# Mutations in an antibody Fv designed against a tryptophan repeat gene family protein

Target, a tryptophan repeat gene family protein (residues cited without a prefix): MNKNEIIINELINSKLNNWNEISSQDLSEEFMDKYQDILDWKYISVYQNLSESFSEKYQDKLNWKIICKFQELPESFVNKYKNELNLFTK

Starting Fv (heavy chain H: and light chain L:, each numbered sequentially): VH: EVQLLESGGGLVQPGGSLRLSCAASGFNIGDDLMMWVRQAPGKGLEWVSGIDDDIDFIVYADSVKGRFTISRDNSKNTLYLQMNSLRAEDTAVYYCAYYRIRSRGRIERNIWGQGTMVTVSS VL: DIQMTQSPSTLSASVGDRVTITCRASQSRGNLLAWYQQKPGKAPKLLIYKASNLDSGVPSRFSGSGSGTEFTLTISSLQPDDFATYYCQQYTMTSTFGQGTKVEIK

Predicted structure:
């Protein structure tokens, strides 16, 4: 658990949280997995580094238009999600 | 000729309100990213707000949250900034900027207006 | 919130000098960093996007590098038209400008 996640867990325990702002912080995949149903996946799609396995697991929660617009994507990832990425290129 | 033209600046007392307009000509602003950026006299650039309807996104700098509202009217090809509860610290030239952003963050086009001066003073 | 810190704040240089300006981000938000040139009384002009990509029509003496938290703008041989203030900007969902670097004639 990184430094930001330790602080965020304290906020959650005190019920003082803004999930949009939390979703923009440096988060681990473990943390995103734990809080998947409350995190803002638009912000995750902009800010978080997305492994191929994480992206596959959460492909239905990810915003593919945002990913296409803002992420540097490895070639293997592009090949795997080519159809989703092409739906948002004009 | 493509152009952004800001208007609506002026002198206002603290606590007052102004509405800025940014009219585009020679191109359509569409759903693309647009921003308001301000510059106090002799100071640097400060981002104020952004709107990107392609991804359904509106965001504000902390210094203006709750006081300023960004909006877009595509039928008039115009961006707006409603500024309420104005403070002396809001005194600046206000620029609008347009970004056509393509995949992987490539900026295909960036257009700025010439700015409109807002002065908040007693 | 991300903070962008430029250095130096002011730089005195002569025509022909190699000029380097740095921009440091408080958090890594990838490489979506732009550089702008601004002259007095004028709007900013985009020079570089994505840390290293020259905008169309920008002279090749301008270059950018870096990723993560540290970025540089380099002017390989300063020209009279290059005396101006330069800003970095991170341009994701939120945007932040550096405080600027003024390049003045020595």
């Amino acid at each position: 658990m990184n430094k930001n996640e330790i602080i965020i867990n304290e906020l959650i325990n005190s019920k003082l949280n803004n999930w949009n702002e939390i979703s923009s912080q440096d988060l681990s995949e473990e943390f995103m997995d734990k809080y998947q149903d409350i995190l803002d996946w638009k912000y995750i799609s902009v800010y978080q580094n997305l492994s191929e396995s994480f992206s596959e697991k959460y492909q239905d929660k990810l915003n593919w238009k945002i990913i296409c617009k803002f992420q540097e994507l490895p070639e293997s990832f592009v090949n795997k999600y080519k159809n989703e990425l092409n739906l948002f290129t004009k | 000729e493509v152009q952004l033209l800001e208007s609506g600046g002026g002198l206002v007392q603290p606590g007052g309100s102004l509405r800025l307009s940014c009219a585009a000509s020679g191109f359509n602003i569409g759903d693309d990213l647009m921003m308001w950026v301000r510059q106090a006299p002799g100071k640097g650039l400060e981002w104020v707000s952004g709107i990107d309807d392609d991804i359904d996104f509106i965001v504000y700098a902390d210094s203006v949250k709750g006081r300023f509202t960004i909006s877009r009217d595509n039928s008039k090809n115009t961006l707006y900034l409603q500024m309420n509860s104005l403070r002396a610290e809001d005194t600046a030239v206000y620029y609008c900027a347009y970004y056509r952003i393509r995949s992987r963050g490539r900026i295909e086009r960036n257009i700025w207006g010439q700015g409109t001066m807002v002065t908040v003073s007693s | 919130d991300i903070q962008m810190t430029q250095s130096p704040s002011t730089l005195s240089a002569s025509v022909g000098d190699r000029v380097t300006i740095t921009c440091r981000a408080s958090q890594s938000r990838g490489n979506l960093l732009a550089w702008y040139q601004q002259k007095p009384g004028k709007a900013p002009k985009l020079l570089i996007y994505k840390a290293s990509n020259l905008d169309s029509g920008v002279p090749s003496r301008f270059s950018g590098s870096g990723s993560g938290t540290e970025f540089t703008l380099t002017i390989s041989s300063l020209q009279p038209d290059d005396f101006a203030t330069y800003y970095c900007q991170q341009y994701t969902m939120t945007s932040t400008f550096g405080q600027g670097t003024k390049v003045e004639i020595k």

All structures and binding effects described here are predicted by computation, and none has been measured.

## The Lys69 site and CDR-L3

The first mutant combines H:D52T, H:R104T and L:T92S. H:Asp52 forms a salt bridge with Lys69, H:Arg104 hydrogen-bonds backbone to backbone with Cys68 and Lys69, and L:Thr92 grazes Val46, Tyr47 and Phe70. The mutant's affinity probably sinks below that of the starting design, which remains the incumbent. No reliable complex emerges. Threonine cannot supply the charge that pairs with Lys69, which is one possible cause.

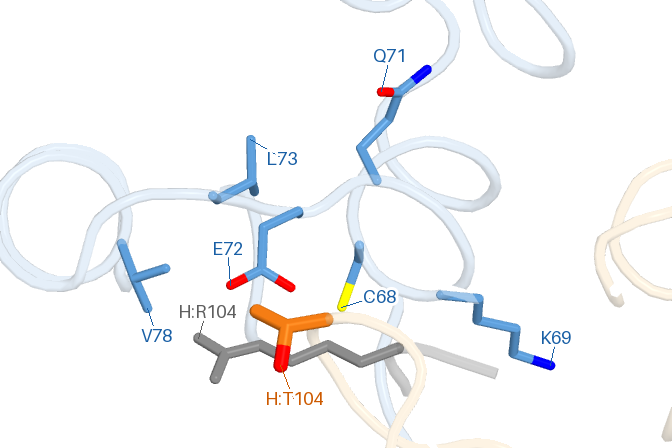
H:R104T near Cys68, Lys69 and Glu72, with the old side chain gray, the new one orange and target residues blue. The close-ups each come from a single predicted structure, whose polar contacts are dashed; the text follows the consensus of the predictions, so the two can differ.

The next mutations are H:D56E, H:G105D and L:T92L. The backbone of H:Asp56 hydrogen-bonds to Lys42, H:Gly105 pairs with the Lys69 backbone, and L:Thr92 lies lightly against Val46, Tyr47 and Phe70. Introduced into the incumbent, they produce a predicted loss in binding. The binder's placement is uncertain, but a side chain at H:105 could hinder the close backbone approach that glycine allows.

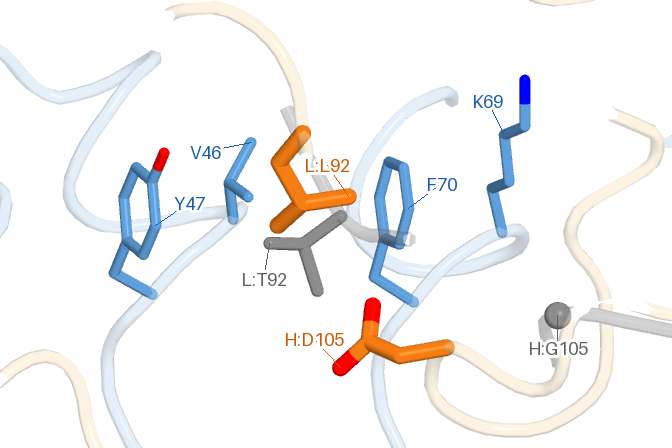
L:T92L and H:G105D with Val46, Tyr47, Lys69 and Phe70.

L:M93I alone replaces a methionine that rests on Lys42, Tyr43 and Val46. Carrying it, the binder is expected to attach more firmly, and this mutant becomes the incumbent. The isoleucine itself only brushes Phe70, but H:Phe57 now meets Ile66 and L:Thr92 settles against Phe70. The shorter, branched side chain may let its neighbors sit closer to the target.

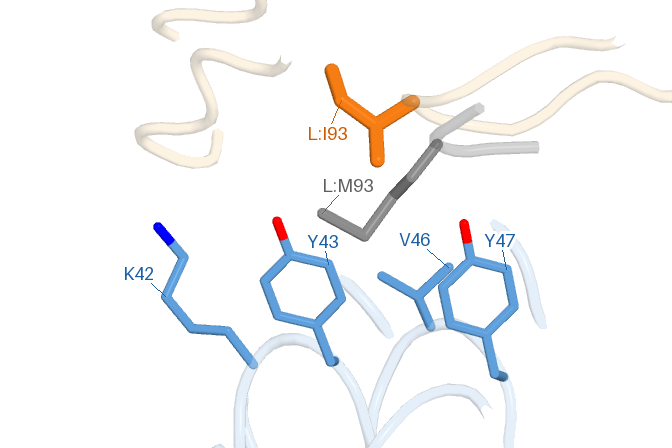
L:M93I with Lys42, Tyr43, Val46 and Tyr47.

## The surface around Val46 and Tyr47

H:F57M, H:R100K and L:T92L come together. H:Phe57 covers Lys42, Tyr43, Val46 and Ile66, while H:Arg100 has no lasting contact. L:Thr92 rests on Val46 and Phe70 and hydrogen-bonds to Tyr47. The modelled complex holds less tightly than the incumbent's. H:Met57 misses Ile66, H:Lys100 stays clear of the target, and L:Leu92 keeps the nonpolar contacts but cannot make the hydrogen bond. Either lost interaction could contribute.

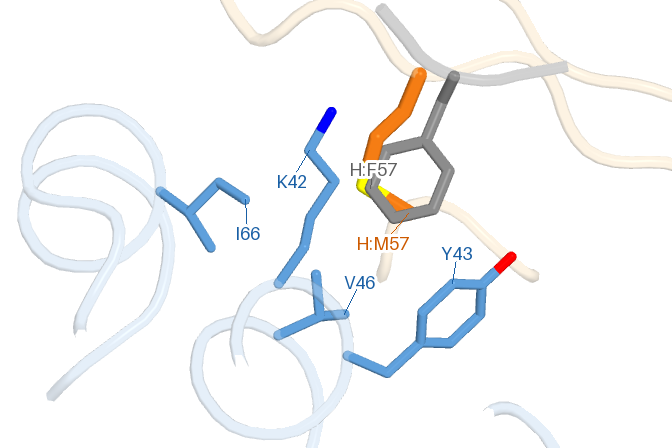
H:F57M with Lys42, Tyr43, Val46 and Ile66.

Another mutant joins H:F57Y, H:I101L, H:G105N and L:T92D. The original residues cover the patch around Tyr43 (H:Phe57), engage Lys69 (H:Ile101 and H:Gly105), and contact Val46, Tyr47 and Phe70 (L:Thr92). With these mutations, the binder appears to bind far less tightly in the prediction, and it has no well-defined position. Burying an aspartate beside Val46 and Phe70 could be costly, as could crowding the backbone at Lys69.

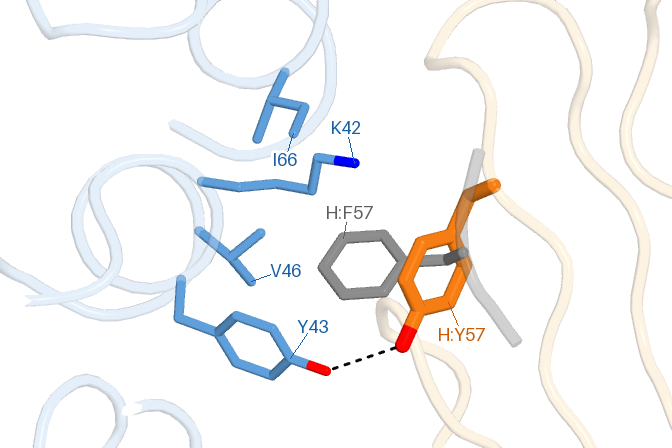
H:F57Y with Lys42, Tyr43, Val46 and Ile66.

H:I101L is next paired with L:I93Y and L:T94S. H:Ile101 leans on Lys69, L:Ile93 skims Phe70, and L:Thr94 hydrogen-bonds to Tyr47. Affinity probably falls far below the incumbent's, and no dependable geometry results. Tyrosine may be too bulky for L:93. H:I101L is also common to both large losses, although neither isolates it.

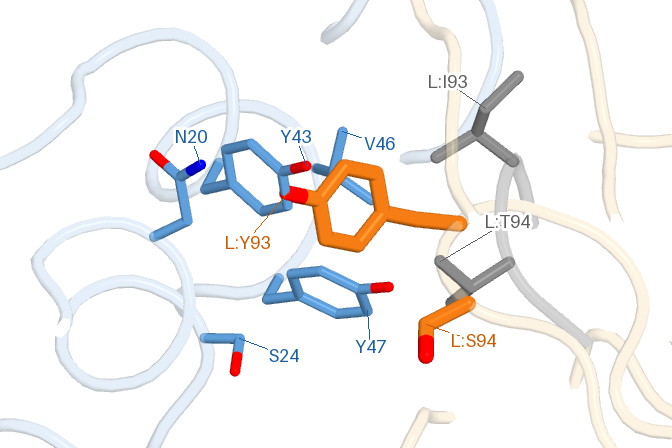
L:I93Y and L:T94S, overlaid on the incumbent's pose, with Tyr43, Val46 and Tyr47.

L:L32I, L:T92D and L:T94V alter the light chain only. L:Leu32 lies against Phe70, L:Thr92 against Val46 and Phe70, and both threonines hydrogen-bond to Tyr47. Together the mutations produce a computed loss in binding, with the arrangement unresolved. Valine lacks the hydroxyl for Tyr47, and aspartate again brings charge to a largely nonpolar surface, so either may be at fault.

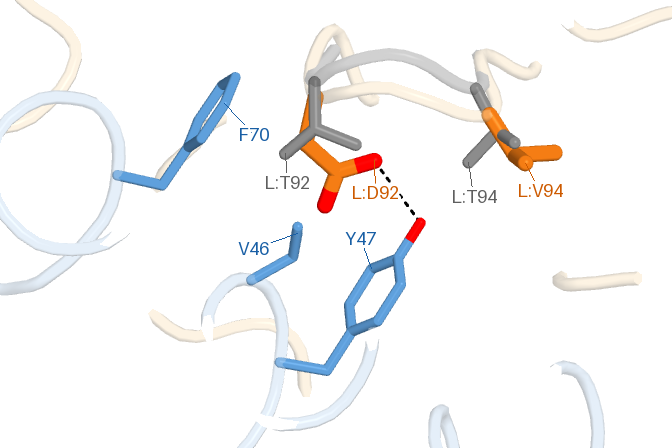
L:T92D and L:T94V with Val46, Tyr47 and Phe70.

The following mutant carries H:D32E, H:I55V, H:F57M and L:R29P. H:Asp32 makes no regular contact, H:Ile55 touches Lys65, Ile66 and Phe70, and H:Phe57 spans Lys42, Tyr43, Val46 and Ile66. L:Arg29 lies on Tyr47 and hydrogen-bonds to the Ser24 backbone. The binder is predicted to attach less firmly. H:Val55 loses Phe70, H:Met57 loses Ile66, and L:Pro29 leaves the target. These losses seem to outweigh a salt bridge from H:Asp56 to Lys42, a hydrogen bond from L:Asn31 to Glu72, and a faint contact of H:Glu32 with Lys90.

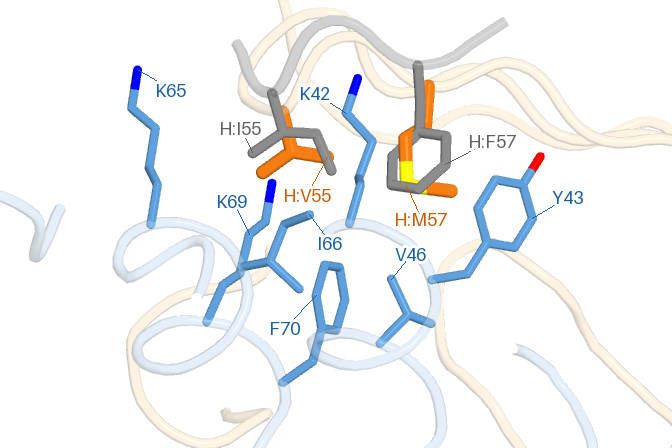
H:I55V and H:F57M with Tyr43, Val46, Lys65, Ile66 and Phe70.

## CDR-H2 and its neighboring loops

H:D56L, H:F57L and H:R104K change the backbone partner of Lys42, the ring over Tyr43 and Val46, and the backbone partner of Cys68 and Lys69, respectively. The complex is computed to be weaker than the incumbent's. Its structure is too uncertain to show why, though a leucine at H:56 removes negative charge from beside Lys42.

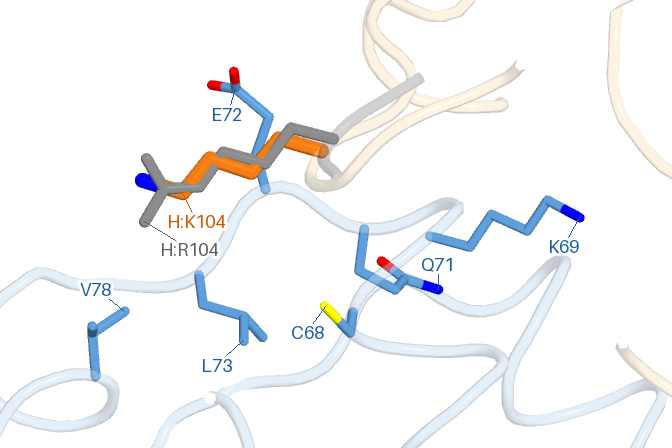
H:R104K with Cys68, Lys69, Glu72 and Leu73.

H:D54E lengthens an aspartate that forms salt bridges with Lys65, Lys69 and Lys90 and a backbone hydrogen bond to Lys65. The modelled binder appears to bind about as tightly, and the incumbent stays. Glutamate retains all but the Lys65 salt bridge, suggesting that these flexible lysines accommodate either acid.

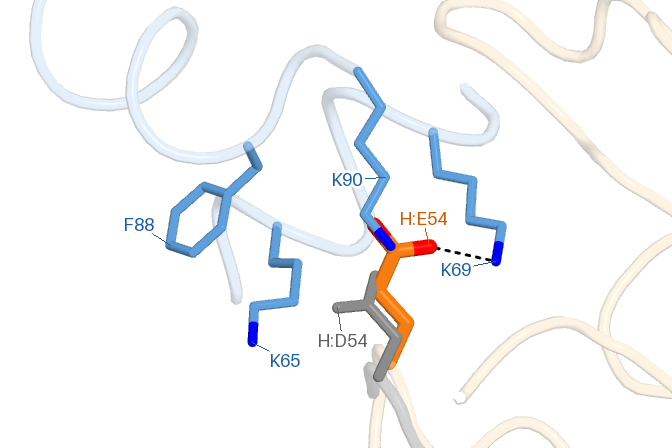
H:D54E with Lys65, Lys69 and Lys90.

L:G30N adds a side chain where glycine has no consistent contact. Affinity probably stays level with the incumbent's, and the mutation is set aside. The asparagine only grazes Val46 and Phe70, apparently too lightly to matter.

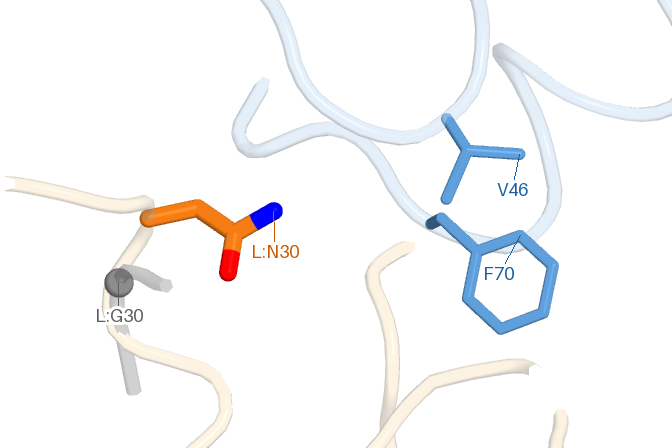
L:G30N with Val46 and Phe70.

H:D52R, H:D54E, H:R102K and L:T94Y are then combined. H:Asp52 pairs with Lys69, H:Asp54 with Lys65, Lys69 and Lys90, H:Arg102 rests on Lys90, and L:Thr94 hydrogen-bonds to Tyr47. In the incumbent they produce a predicted loss in binding, with no trustworthy placement. Because H:D54E is neutral alone, suspicion falls on the others, notably the positive charge that H:Arg52 would bring toward Lys69.

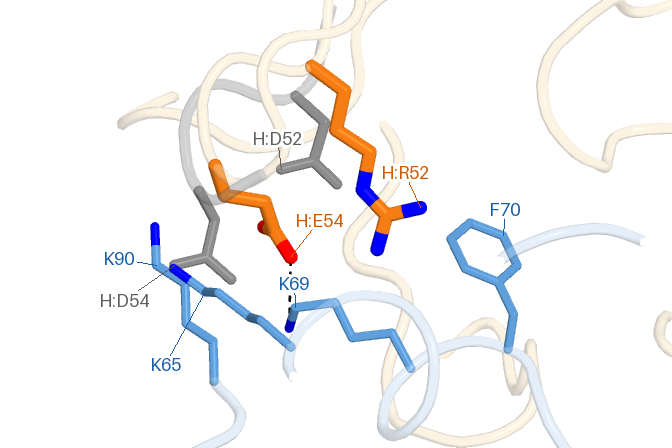
H:D54E and H:D52R with Lys65, Lys69 and Lys90.

H:F57M, L:G30N and L:T94S now appear together. H:Phe57 covers Lys42, Tyr43, Val46 and Ile66, L:Gly30 is free of the target, and L:Thr94 bonds to Tyr47. The binder is expected to attach more firmly, and all three mutations pass into the incumbent. H:Met57 keeps its patch except for Ile66, L:Ser94 preserves the hydrogen bond, and L:Asn30 just reaches Asn49 and Glu72. L:Asn31 gains a backbone hydrogen bond to Glu72, while H:Ile55 loses Phe70 and L:Lys50 loses its Glu72 salt bridge. These contacts do not clearly explain the gain. Each mutation has appeared in a neutral or weaker mutant, so context probably matters.

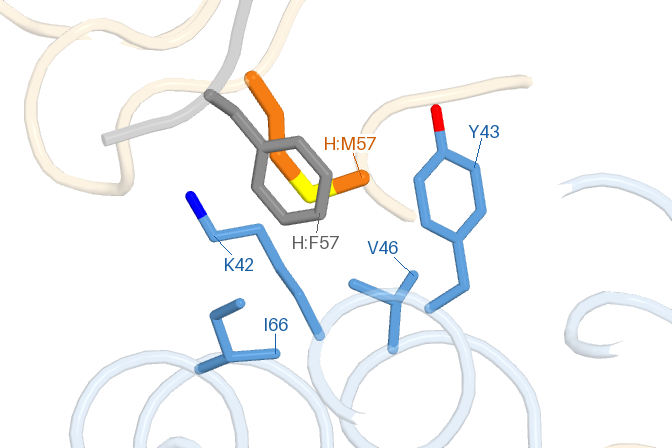
H:F57M with Lys42, Tyr43, Val46 and Ile66.

The next set is H:D54G, H:R102L and L:T92L. H:Asp54 forms salt bridges with Lys65 and Lys69, H:Arg102 skims Lys69, and L:Thr92 sits on Val46 and Phe70. The predicted complex is less tight than the incumbent's. H:Gly54 gives up the salt bridges and only brushes Lys65, H:Leu102 still skims Lys69, and L:Leu92 additionally meets Tyr47. L:T92L recurs in weaker mutants, hinting at a poor fit, but the causes cannot be separated.

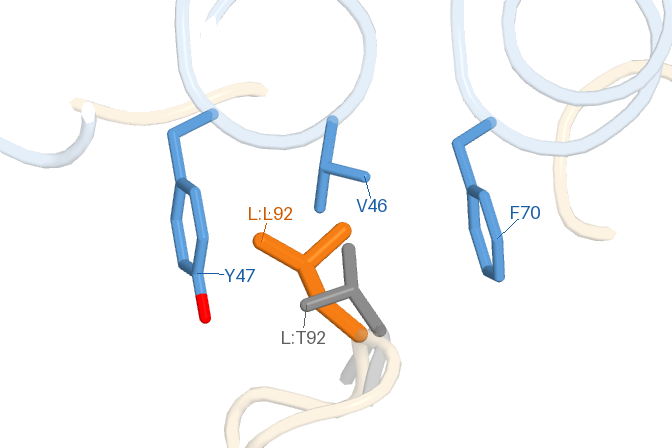
L:T92L with Val46, Tyr47 and Phe70.

## CDR-L1 and the interface rim

H:D54L, H:D56T, H:R104H and L:R29L form one mutant. H:Asp54 pairs with Lys65 and Lys69, the H:Asp56 backbone bonds to Lys42, and the H:Arg104 backbone to Cys68. L:Arg29 lies on Tyr47 and hydrogen-bonds with Ser24 and Asn49. The modelled binder appears to bind far less tightly. H:Thr56 and H:His104 keep their backbone bonds, and the histidine adds Lys69 and Glu72. H:Leu54 trades its lysines for Phe88, and H:Arg102 and L:Ile2 find new contacts. However, L:Leu29 disengages and L:Asn31 loses Glu72. As with L:R29P, losing the arginine's reach to Ser24 and Tyr47 is a plausible cause.

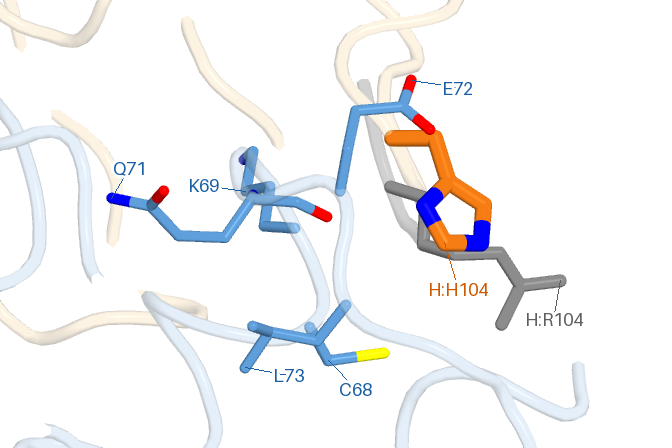
H:R104H with Cys68, Lys69 and Glu72.

H:N28T, H:D54G, L:N31I and L:A51V follow. H:Asn28 and L:Ala51 have no persistent contacts, H:Asp54 pairs with Lys65 and Lys69, and L:Asn31 touches and hydrogen-bonds to Glu72. Affinity probably rises above the incumbent's, and this mutant takes its place. Among the new residues only H:Gly54 reaches the target, faintly, at Lys65. Hydrogen bonds form elsewhere, from H:Arg104, L:Gln27 and L:Asn30 to the backbones of Lys69, Asp26 and Val46, respectively. The gain may therefore come from loops settling differently, with no single mutation creditable. The H:54 salt bridges seem dispensable in this setting.

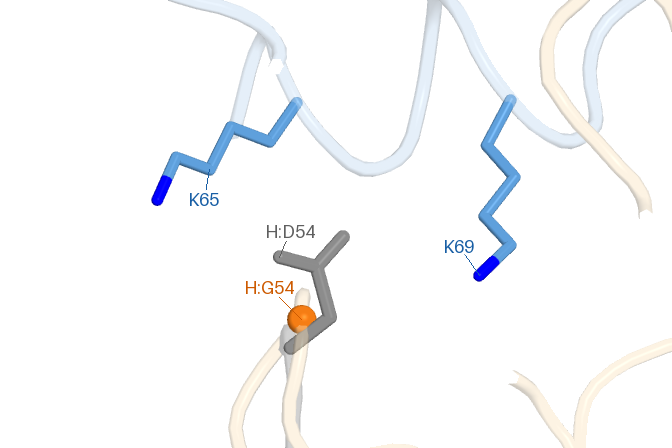
H:D54G with Lys65 and Lys69.

L:S28R replaces a serine in glancing contact with Asp26 and Asn49. It produces no net change in predicted binding and is not retained. L:Arg29 gains a backbone hydrogen bond to Asn49, but the new arginine only brushes Asp26 and forms no salt bridge, perhaps because it remains largely in solvent.

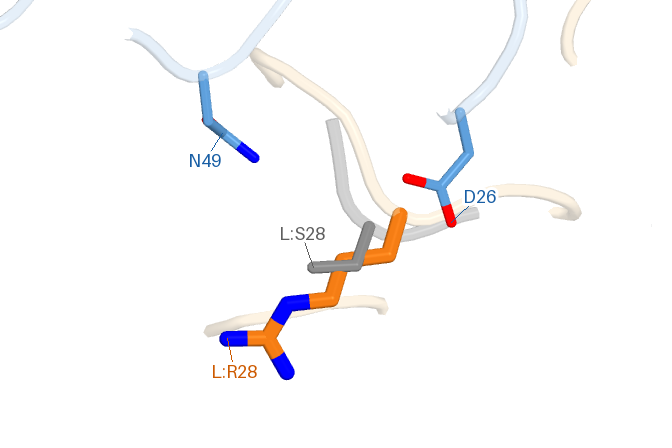
L:S28R with Asp26 and Asn49.

H:L33Q, H:V59L and L:I93L are introduced together. H:Leu33 grazes Lys69, H:Val59 grazes Tyr43 and Tyr47, and L:Ile93 rests on Val46. The binder is predicted to attach less firmly, so the incumbent stands. H:Gln33 skims Phe70, H:Leu59 lies on Tyr43, and L:Leu93 meets Val46 and Phe70. H:Ile55 regains Phe70 as H:Ile101 loses it, H:Gly54 bonds to Lys65, and H:Asp62 moves away from the like-charged Glu21. These mostly favorable contacts do not account for the loss.

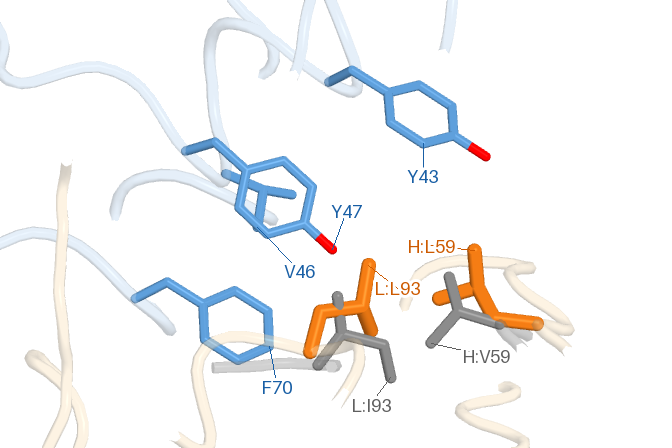
L:I93L and H:V59L with Tyr43, Val46, Tyr47 and Phe70.

## The resulting complex

The best design overall carries H:N28T, H:D54G, H:F57M, L:G30N, L:N31I, L:A51V, L:M93I and L:T94S. It is predicted to bind far better than the starting Fv, although its modelled interface is only moderately certain.

Final Fv: VH: EVQLLESGGGLVQPGGSLRLSCAASGFTIGDDLMMWVRQAPGKGLEWVSGIDDGIDMIVYADSVKGRFTISRDNSKNTLYLQMNSLRAEDTAVYYCAYYRIRSRGRIERNIWGQGTMVTVSS VL: DIQMTQSPSTLSASVGDRVTITCRASQSRNILLAWYQQKPGKAPKLLIYKVSNLDSGVPSRFSGSGSGTEFTLTISSLQPDDFATYYCQQYTISSTFGQGTKVEIK

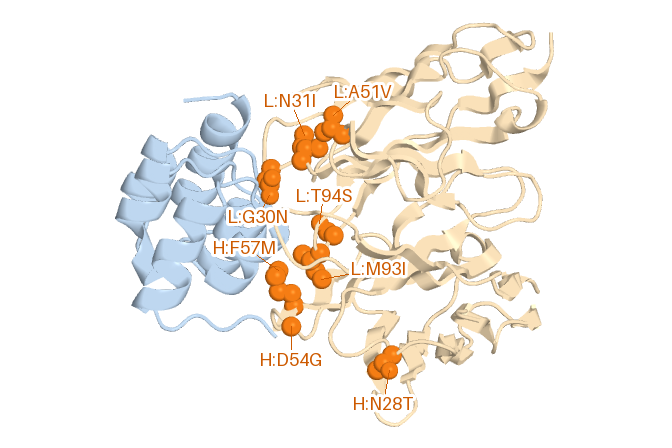
The final complex, with the target pale blue, the binder pale orange and side chains that differ from the start as orange spheres.

## What the target asks of a binder

Around Lys69, the predictions favor an aspartate at H:52 for the salt bridge and an isoleucine at H:101 against Lys69 and Phe70. H:Arg104 and H:Gly105 pair with the target backbone at Cys68 and Lys69, and the arginine also reaches Glu72, Leu73 and Glu75. An acid is optional at H:54, whereas H:Asp56 is retained beside Lys42.

Across Tyr43, Val46, Ile66 and Phe70, they favor moderately sized, uncharged side chains: H:Ile55, H:Met57, L:Leu32, L:Thr92 and L:Ile93. Only the last has an isolated predicted benefit. Tyr47 is best served by a small hydroxyl side chain at L:94 and by L:Arg29, which also reaches the Ser24 backbone. Polar groups suit the rim, where L:Gln27 bonds to Asn4, Gln25 and Asp26, L:Asn30 bonds to the backbones of Val46, Tyr47 and Phe70, and L:Lys50 pairs with Glu72.

The predictions disfavor removing the acid at H:52, replacing H:Ile101 or H:Arg104, adding a side chain at H:105, placing charge or bulk at L:92, and losing L:Arg29 or the small hydroxyl residue at L:94. Each caution rests on combined mutations, so it is a tendency rather than a rule for that position.